Engineer: Which surface of the target does this nanobody cover?

Analyst: The target is a DUF3343 domain-containing protein from Eubacteriales, possibly just one domain of it. The binder lies across a helix, a neighbouring strand and the loop between them. All structures and binding effects here are computed, not measured.

Engineer: Here are the sequences, numbered sequentially along each chain rather than by an antibody scheme.

Target: MEKFMFIAFRSREHTVKFFEEMRSRGIVGTVINTPREAEAGCGLSVRFSPRQKNAVLSILERHGFSSFIGVFEATATDGKRFVRPA

Starting binder: EVKLVESGGGLVQPGGSLRLSCAASGSLLQFPRMGWYRQTPGKQRDLVADISIAGNTNYGDSVKGRFTISRDNTKNTVYLQMNSLKPEDTAVYYCYGKIGGGQKYWGQGTQVTVSS

Here is the predicted structure of the unmutated complex.
Amino acid sequence: MEKFMFIAFRSREHTVKFFEEMRSRGIVGTVINTPREAEAGCGLSVRFSPRQKNAVLSILERHGFSSFIGVFEATATDGKRFVRPA
Amino acid sequence: EVKLVESGGGLVQPGGSLRLSCAASGSLLQFPRMGWYRQTPGKQRDLVADISIAGNTNYGDSVKGRFTISRDNTKNTVYLQMNSLKPEDTAVYYCYGKIGGGQKYWGQGTQVTVSS
């Protein structure tokens, strides 16, 4: 069973900016294609560990990201992936 | 299209309690900050409480200690527990959600009346 979180934006530029802000704070993450299960359209997201959730969310409080869509949790089981808002 | 739907308003006696709910529907859009303002006729809206997606809260001075805001990010819903209600708390309570860049979305409002 695999579990990860991701934060989605409509703008690729905002995804990259968010990733850079995470890196500047020492928060580990990976840019991914936004999972289709989120029904958030085509785009880029930043994947991160659930244990880093609060640190990631604090960036949203400090910075206004007008293309922010949501924060999601993904769980993979038996070749299927389930995505829910978190 | 995002809609904010309030519920839980009504008539209550002084010293009573009410719990308001506000759910965002029609979109997967989560709000970095959600909360409540209230308005009496002829006056400006005043902040009651708000809460960030990370759980950080702000309260208006007149409600601090009596009201508690919380949220459930999985339901994109915010709750306001109102205890020790006073006649001064009588107002229309508006849910709001704020997205990045400062744009706010408002609900239609729910009436709270504190009267004997």
């Amino acid at each position: 069973m695999e579990k990860f979180m991701f934060i989605a934006f409509r703008s690729r530029e905002h995804t990259v900016k968010f990733f850079e802000e995470m890196r500047s704070r020492g928060i580990v993450g990976t840019v991914i294609n936004t999972p289709r299960e989120a029904e958030a359209g085509c785009g880029l997201s930043v994947r991160f560990s659930p244990r880093q959730k609060n640190a990631v969310l604090s960036i949203l409080e400090r910075h206004g990201f007008s293309s922010f869509i949501g924060v999601f949790e993904a769980t993979a089981t038996d070749g299927k992936r389930f995505v829910r808002p978190a | 299209e995002v809609k904010l739907v309030e519920s839980g308003g009504g008539l209550v006696q002084p010293g009573g309690s009410l719990r308001l709910s506000c759910a965002a529907s029609g979109s997967l859009l989560q709000f970095p900050r959600m909360g409540w303002y209230r308005q009496t006729p002829g006056k400006q809206r005043d902040l009651v409480a708000d809460i960030s997606i990370a759980g950080n809260t702000n309260y208006g001075d007149s409600v601090k200690g009596r009201f508690t805001i919380s949220r459930d990010n999985t339901k994109n819903t915010v709750y306001l527990q109102m205890n020790s209600l006073k006649p001064e708390d009588t107002a229309v309570y508006y849910c709001y959600g704020k997205i990045g860049g400062g744009q706010k979305y408002w609900g239609q409002g729910t009436q709270v009346t504190v009267s004997s």

Where do they meet?

Analyst: In the binder's CDR1, L28 rests against target E39, L29 against I69 and P32 against F68, while Q30 runs along the target's strand. In CDR2, I53 and A54 meet L57 on the target's helix, and S52 and N56 hydrogen-bond to its E61. Framework N73 touches target A86. This design is our first parent, and each step is compared with the parent, the best design so far.

Engineer: Tell me what L29W with P32Y does to affinity for the target.

Analyst: It lowers predicted affinity. These CDR1 positions meet target I69 and F68 in the parent, but the variant has no reliable placement. Two large aromatics may crowd the strand, though neither can be blamed individually.

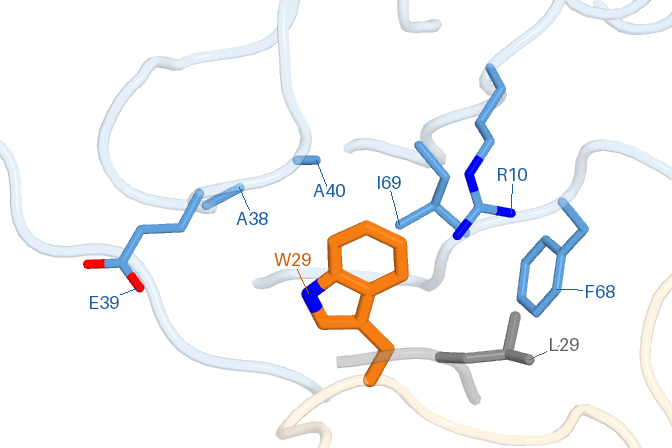
L29W beside target F68 and I69, with the old side chain gray, the new one orange and target residues blue. The close-ups each come from a single predicted structure, whose polar contacts are dashed; the text counts only contacts that most of the models share.

Engineer: Does L29V with G101N damage the interface?

Analyst: No, predicted binding benefits, and this becomes the parent. The shorter V29 only grazes target I69, while N101 in CDR3 settles against target S66, which glycine merely brushed. That added contact could explain the gain, but the substitutions aren't separated.

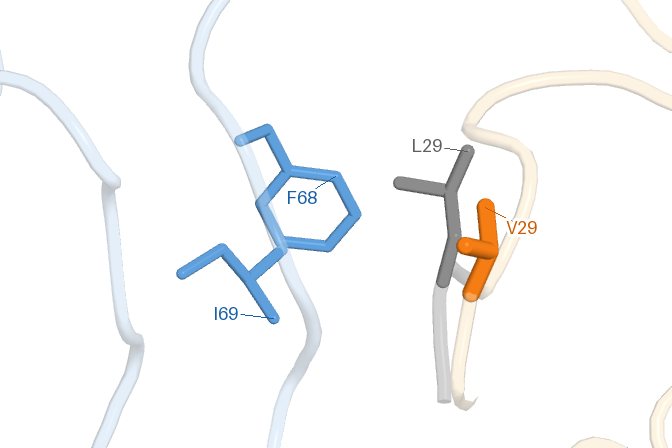
L29V near target F68 and I69.

Engineer: Suppose we introduce G100D. What happens to binding?

Analyst: Predicted binding decreases. G100 in CDR3 skims the target's loop at G64, F65 and S66, and with aspartate the complex is uncertain. The binder may need glycine's small size or backbone freedom here.

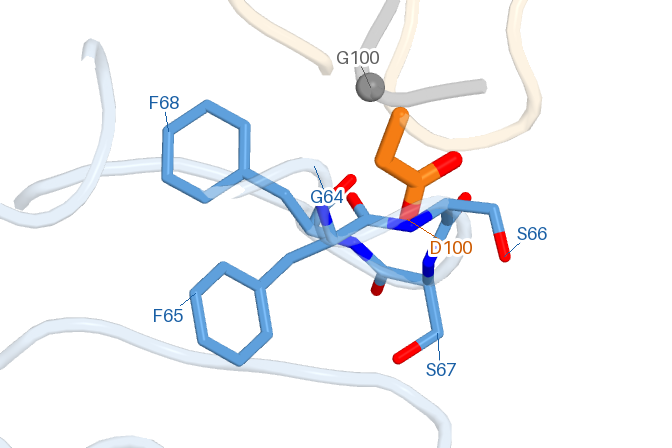
G100D laid onto the parent's pose, beside target G64, F65 and S66.

Engineer: What do S52A and A54F do to affinity?

Analyst: They lower it sharply in the prediction. Alanine lacks the hydroxyl that S52 offers target E61, and phenylalanine puts a rigid ring where A54 meets target L57. Either could hurt, and no dependable pose emerges to tell them apart.

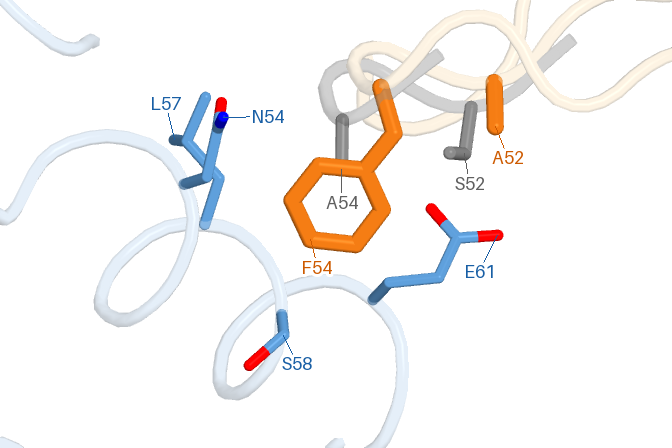
S52A and A54F by target N54, L57, S58 and E61.

Engineer: Would I53L with G100R harm the interface?

Analyst: Yes, binding is expected to suffer. The parent's I53 nestles among target L57, L60 and F68. Leucine keeps the hydrophobic character but changes the shape, while arginine adds bulk and charge beside the target's loop. The new contacts are unresolved, so the cause stays open.

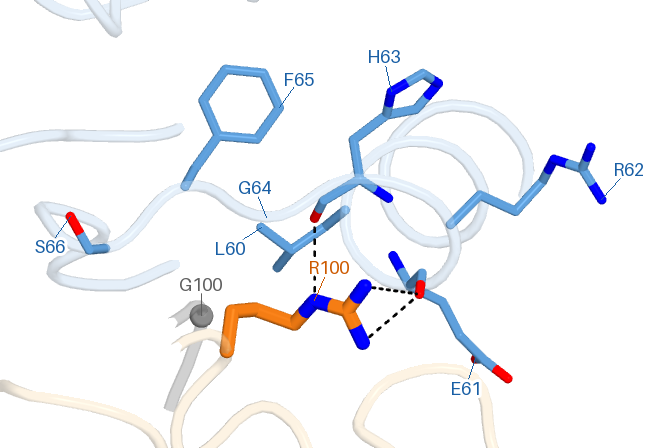
G100R near target G64, F65 and S66.

Engineer: What happens with P32V and I53K?

Analyst: Modelled binding falls steeply. Both parent residues touch target F68, so the pair alters that contact from two sides, removing proline's backbone constraint and adding a charge. The variant finds no convincing fit, and this step can't assign the loss to either substitution.

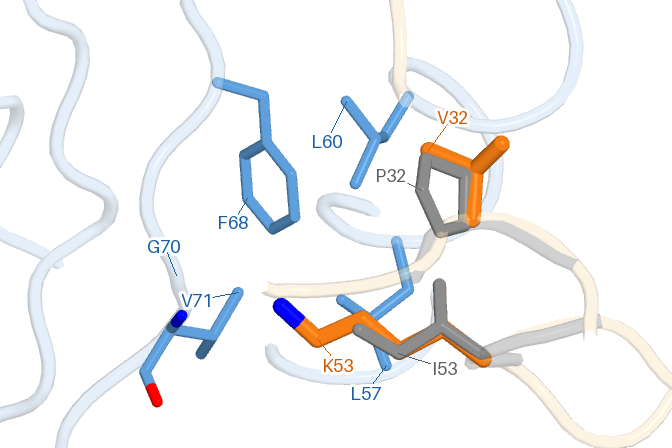
P32V and I53K laid onto the parent's pose, near target L57, L60 and F68.

Engineer: Tell me how V29T with R33P affects affinity.

Analyst: Predicted affinity drops a long way. V29 has only a glancing contact with target I69, but R33 in the parent's CDR1 forms a salt bridge with target E61. Proline can't make that bridge and may bend the loop. I suspect it more than threonine, though the pair is unseparated and its placement unclear.

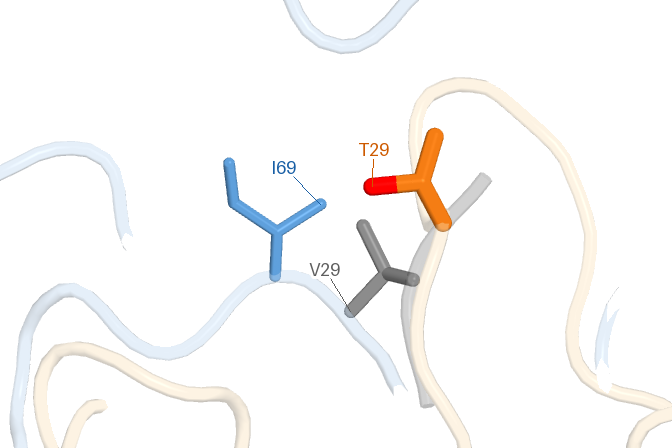
V29T laid onto the parent's pose, beside target I69.

Engineer: Does S52D alone damage the interface?

Analyst: Yes, severely, according to the prediction. Serine donates a hydrogen bond to target E61, whereas aspartate would bring one negative charge up against another. No trustworthy pose results, so repulsion is an inference, but this substitution is enough to cause the loss.

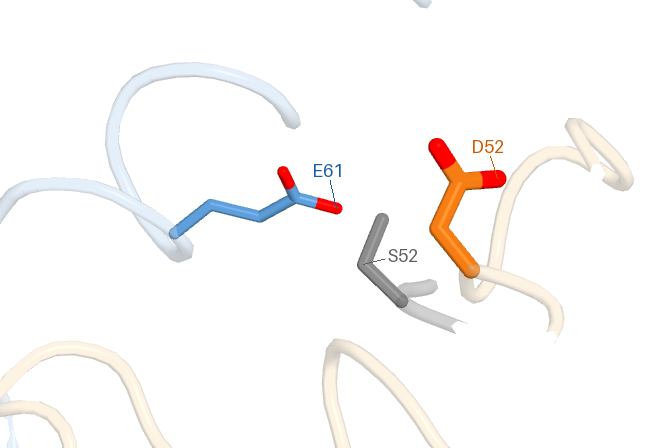
S52D next to target E61.

Engineer: Say we introduce Q30V and S52K. What happens?

Analyst: Computed binding decreases greatly. Q30 lies against target F68 and G70, pairs backbone to backbone with I69, and hydrogen-bonds to the backbone of V71. Valine lacks its reach and its amide. Lysine might complement target E61 in charge, but it is much longer than S52. With no settled pose, neither effect can be singled out.

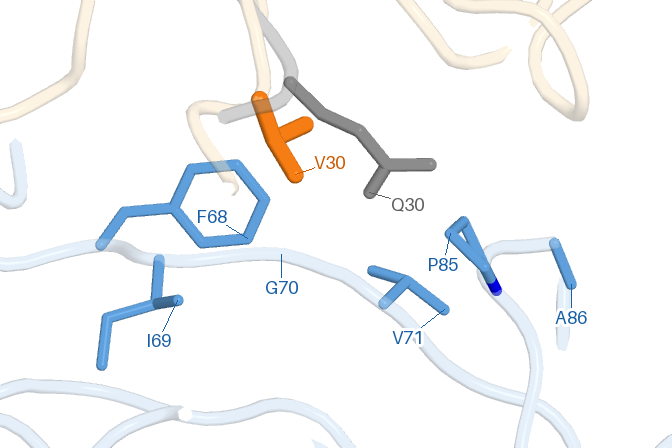
Q30V laid onto the parent's pose, along target F68 to V71.

Engineer: What does A54L do to affinity?

Analyst: It raises predicted affinity, giving us a new parent. Alanine reaches only target L57, while leucine spreads over the target's N54, L57, S58 and E61. Covering more of the helix probably outweighs a contact lost elsewhere, between binder L28 and target F72.

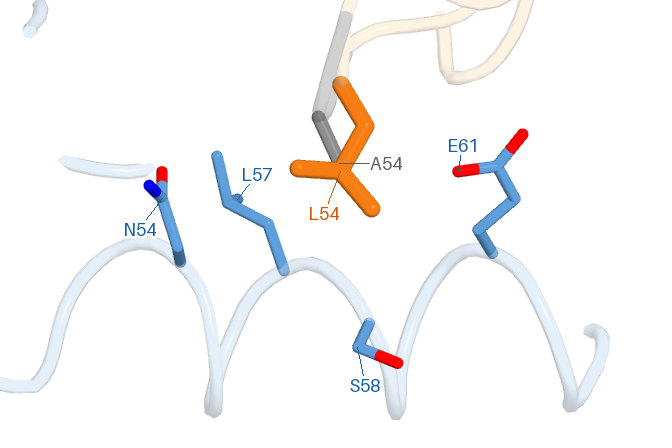
A54L against target N54, L57, S58 and E61.

Engineer: Is S27D with V29P harmful to the interface?

Analyst: Yes, modelled binding suffers. Binder position 27 has no lasting target contact either way. V29 brushes target R10, F68 and I69, while proline sits more firmly on I69 alone. Those contacts don't explain the decline.

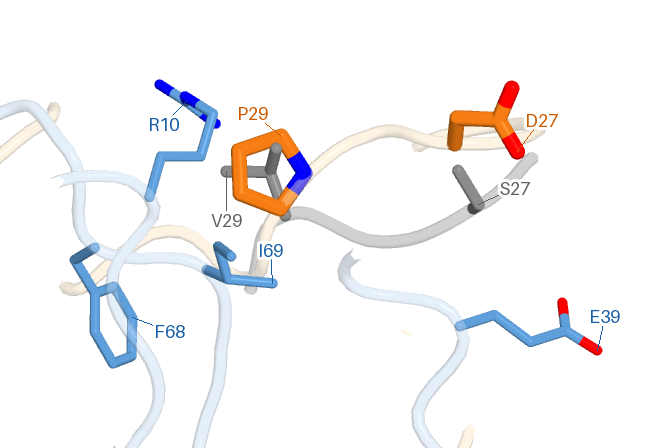
S27D and V29P near target R10, E39, F68 and I69.

Engineer: What happens to binding with P32L and L54T?

Analyst: It is predicted to decrease. L32 keeps target F68 and adds L60. T54 keeps target L57 and E61 and hydrogen-bonds to the latter, but gives up the target's N54 and S58. The salt bridge from binder R33 to E61 also disappears. The new contacts apparently don't repay those losses.

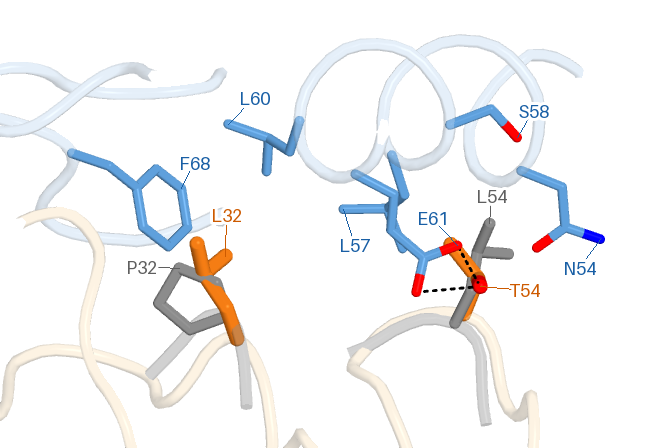
P32L and L54T by target L57, L60, E61 and F68.

Engineer: Tell me what Q30E with L54F does to affinity.

Analyst: It lowers predicted affinity heavily, and the binder's position becomes uncertain. Glutamate resembles Q30 in shape but lacks the amide hydrogens that could bond to target V71's backbone. Phenylalanine may fit the helix less comfortably than leucine, although it has appeared only alongside another substitution.

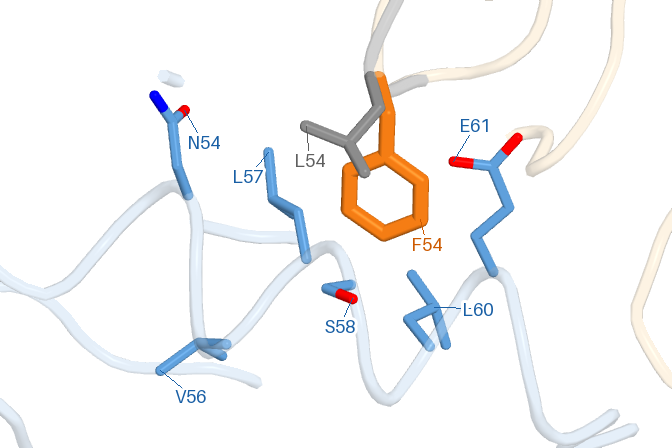
L54F laid onto the parent's pose, near target N54, L57, S58 and E61.

Engineer: Would Q30T by itself damage the interface?

Analyst: Yes, predicted binding suffers badly, with no well-defined complex. Threonine could in principle keep the backbone pairing with target I69, so the loss points to the side chain. It is polar, but probably too short to lie along target F68 and G70 and reach V71.

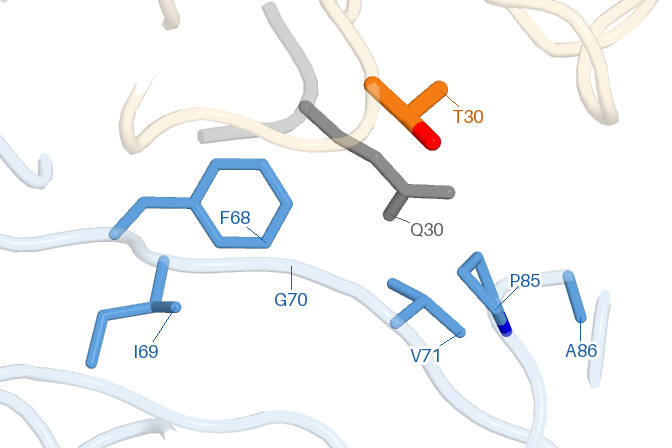
Q30T beside target F68, I69, G70 and V71.

Engineer: Suppose we introduce L28I and G100M. What happens?

Analyst: Expected binding decreases sharply. I28 loses leucine's faint touch on target I69. M100 reaches target L60 and F65, but the binder loses both the R33 bridge to E61 and the N101 contact with S66. Methionine may be displacing its neighbours, though it isn't isolated here.

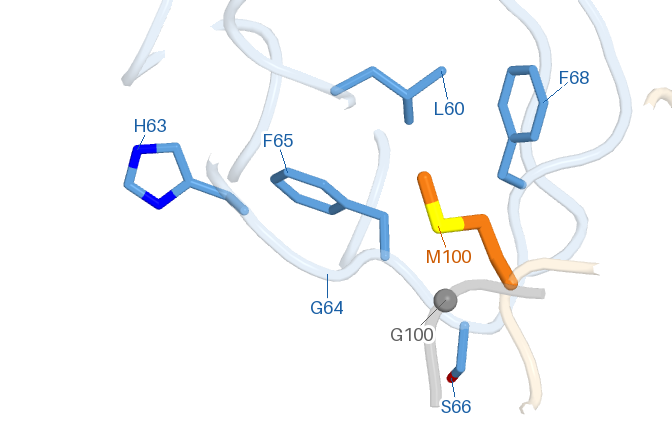
G100M near target L60, F65 and S66.

Engineer: What does G100F alone do to affinity?

Analyst: It lowers computed affinity. Where glycine skims the loop, the ring presses against target L60, G64, F65 and F68. Yet binder P32 comes off F68, and N101 comes off S66. A side chain here seems to gain its contacts at the expense of existing ones.

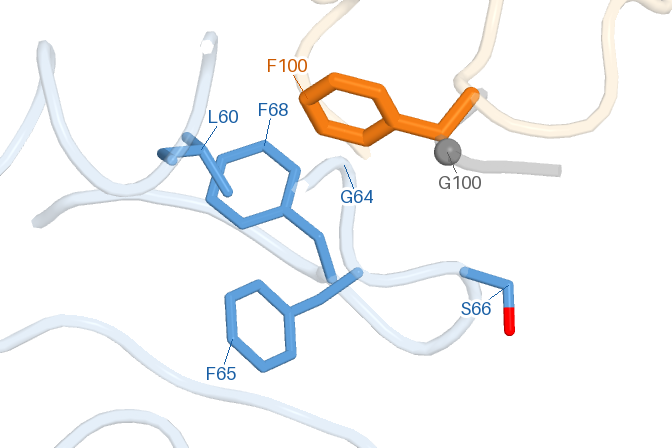
G100F among target L60, G64, F65 and F68.

Engineer: Does S27K damage the interface?

Analyst: No, predicted binding holds about level, and the parent stays. Neither serine nor lysine keeps hold of the target from this CDR1 position, so the added charge seems to find no steady partner.

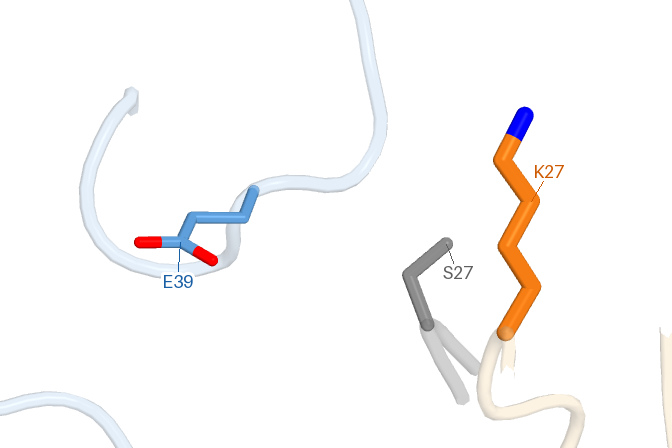
S27K with target E39.

Engineer: What happens if we introduce L28V and I53K?

Analyst: Predicted binding increases greatly, and this becomes the parent. L28 only grazes target I69, while V28 lightly touches A38, E39, I69 and F72. K53 keeps target L57 and F68 and trades L60 for V71, plausibly using the hydrocarbon stretch of its side chain. Binder S52 and N56 regain close contact with target E61, as does N73 with A86.

Neither substitution gets sole credit. Still, I53K also appears in the poorly predicted pair with P32V, so its result evidently depends on the surrounding residues.

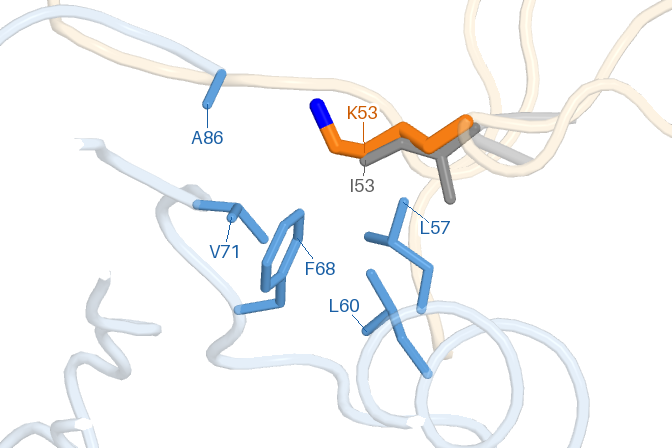
I53K near target L57, L60, F68 and V71.

Engineer: Tell me what L54T does to affinity in this parent.

Analyst: It lowers predicted affinity a great deal. Leucine covers the target's N54, L57 and S58. Threonine keeps only L57 of those, while touching and hydrogen-bonding to E61. Broad coverage of the helix appears to be worth more than another bond to that glutamate.

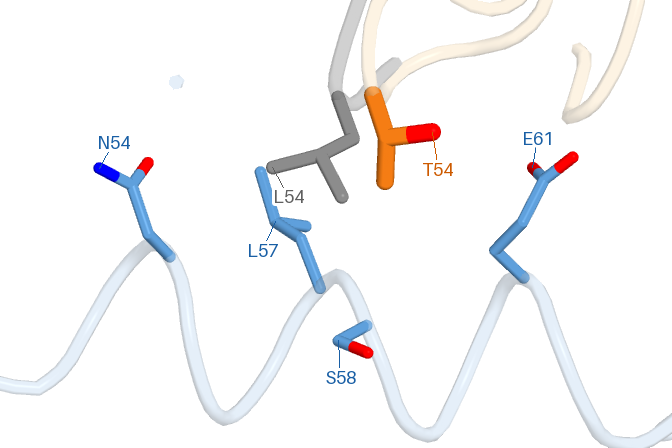
L54T by target N54, L57, S58 and E61.

Engineer: Which design comes out best overall?

Analyst: The one carrying L28V, L29V, I53K, A54L and G101N. It is predicted to bind far better than the start, and its modelled interface is confident.

Its sequence is: EVKLVESGGGLVQPGGSLRLSCAASGSVVQFPRMGWYRQTPGKQRDLVADISKLGNTNYGDSVKGRFTISRDNTKNTVYLQMNSLKPEDTAVYYCYGKIGNGQKYWGQGTQVTVSS

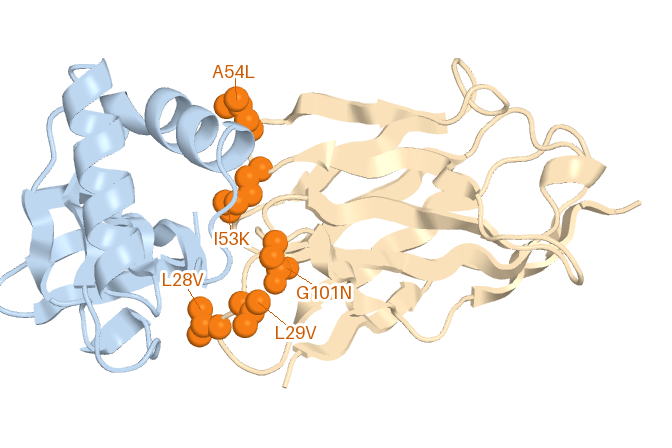
The whole final complex, with the target pale blue, the binder pale orange and side chains that differ from the start as orange spheres.

Engineer: So what does this target want from a binder?

Analyst: Along the target's strand, the predictions favor the long, neutral amide of binder Q30, with P32 against target F68. Around target E61, they favor a small hydrogen-bond donor at binder position 52, supported by N56 and the positive charge of R33. On the helix, they favor leucine at binder position 54, and K53 spanning target L57, F68 and V71, at least in company with V28. Binder N101 and N73 add contacts with target S66 and A86, while position 27 tolerates lysine.

They argue against an acid at binder position 52, threonine at 30 or 54, and replacing G100, where every variant fares worse. Above all, they disfavor winning a new contact at the cost of those that already hold the helix, loop and strand.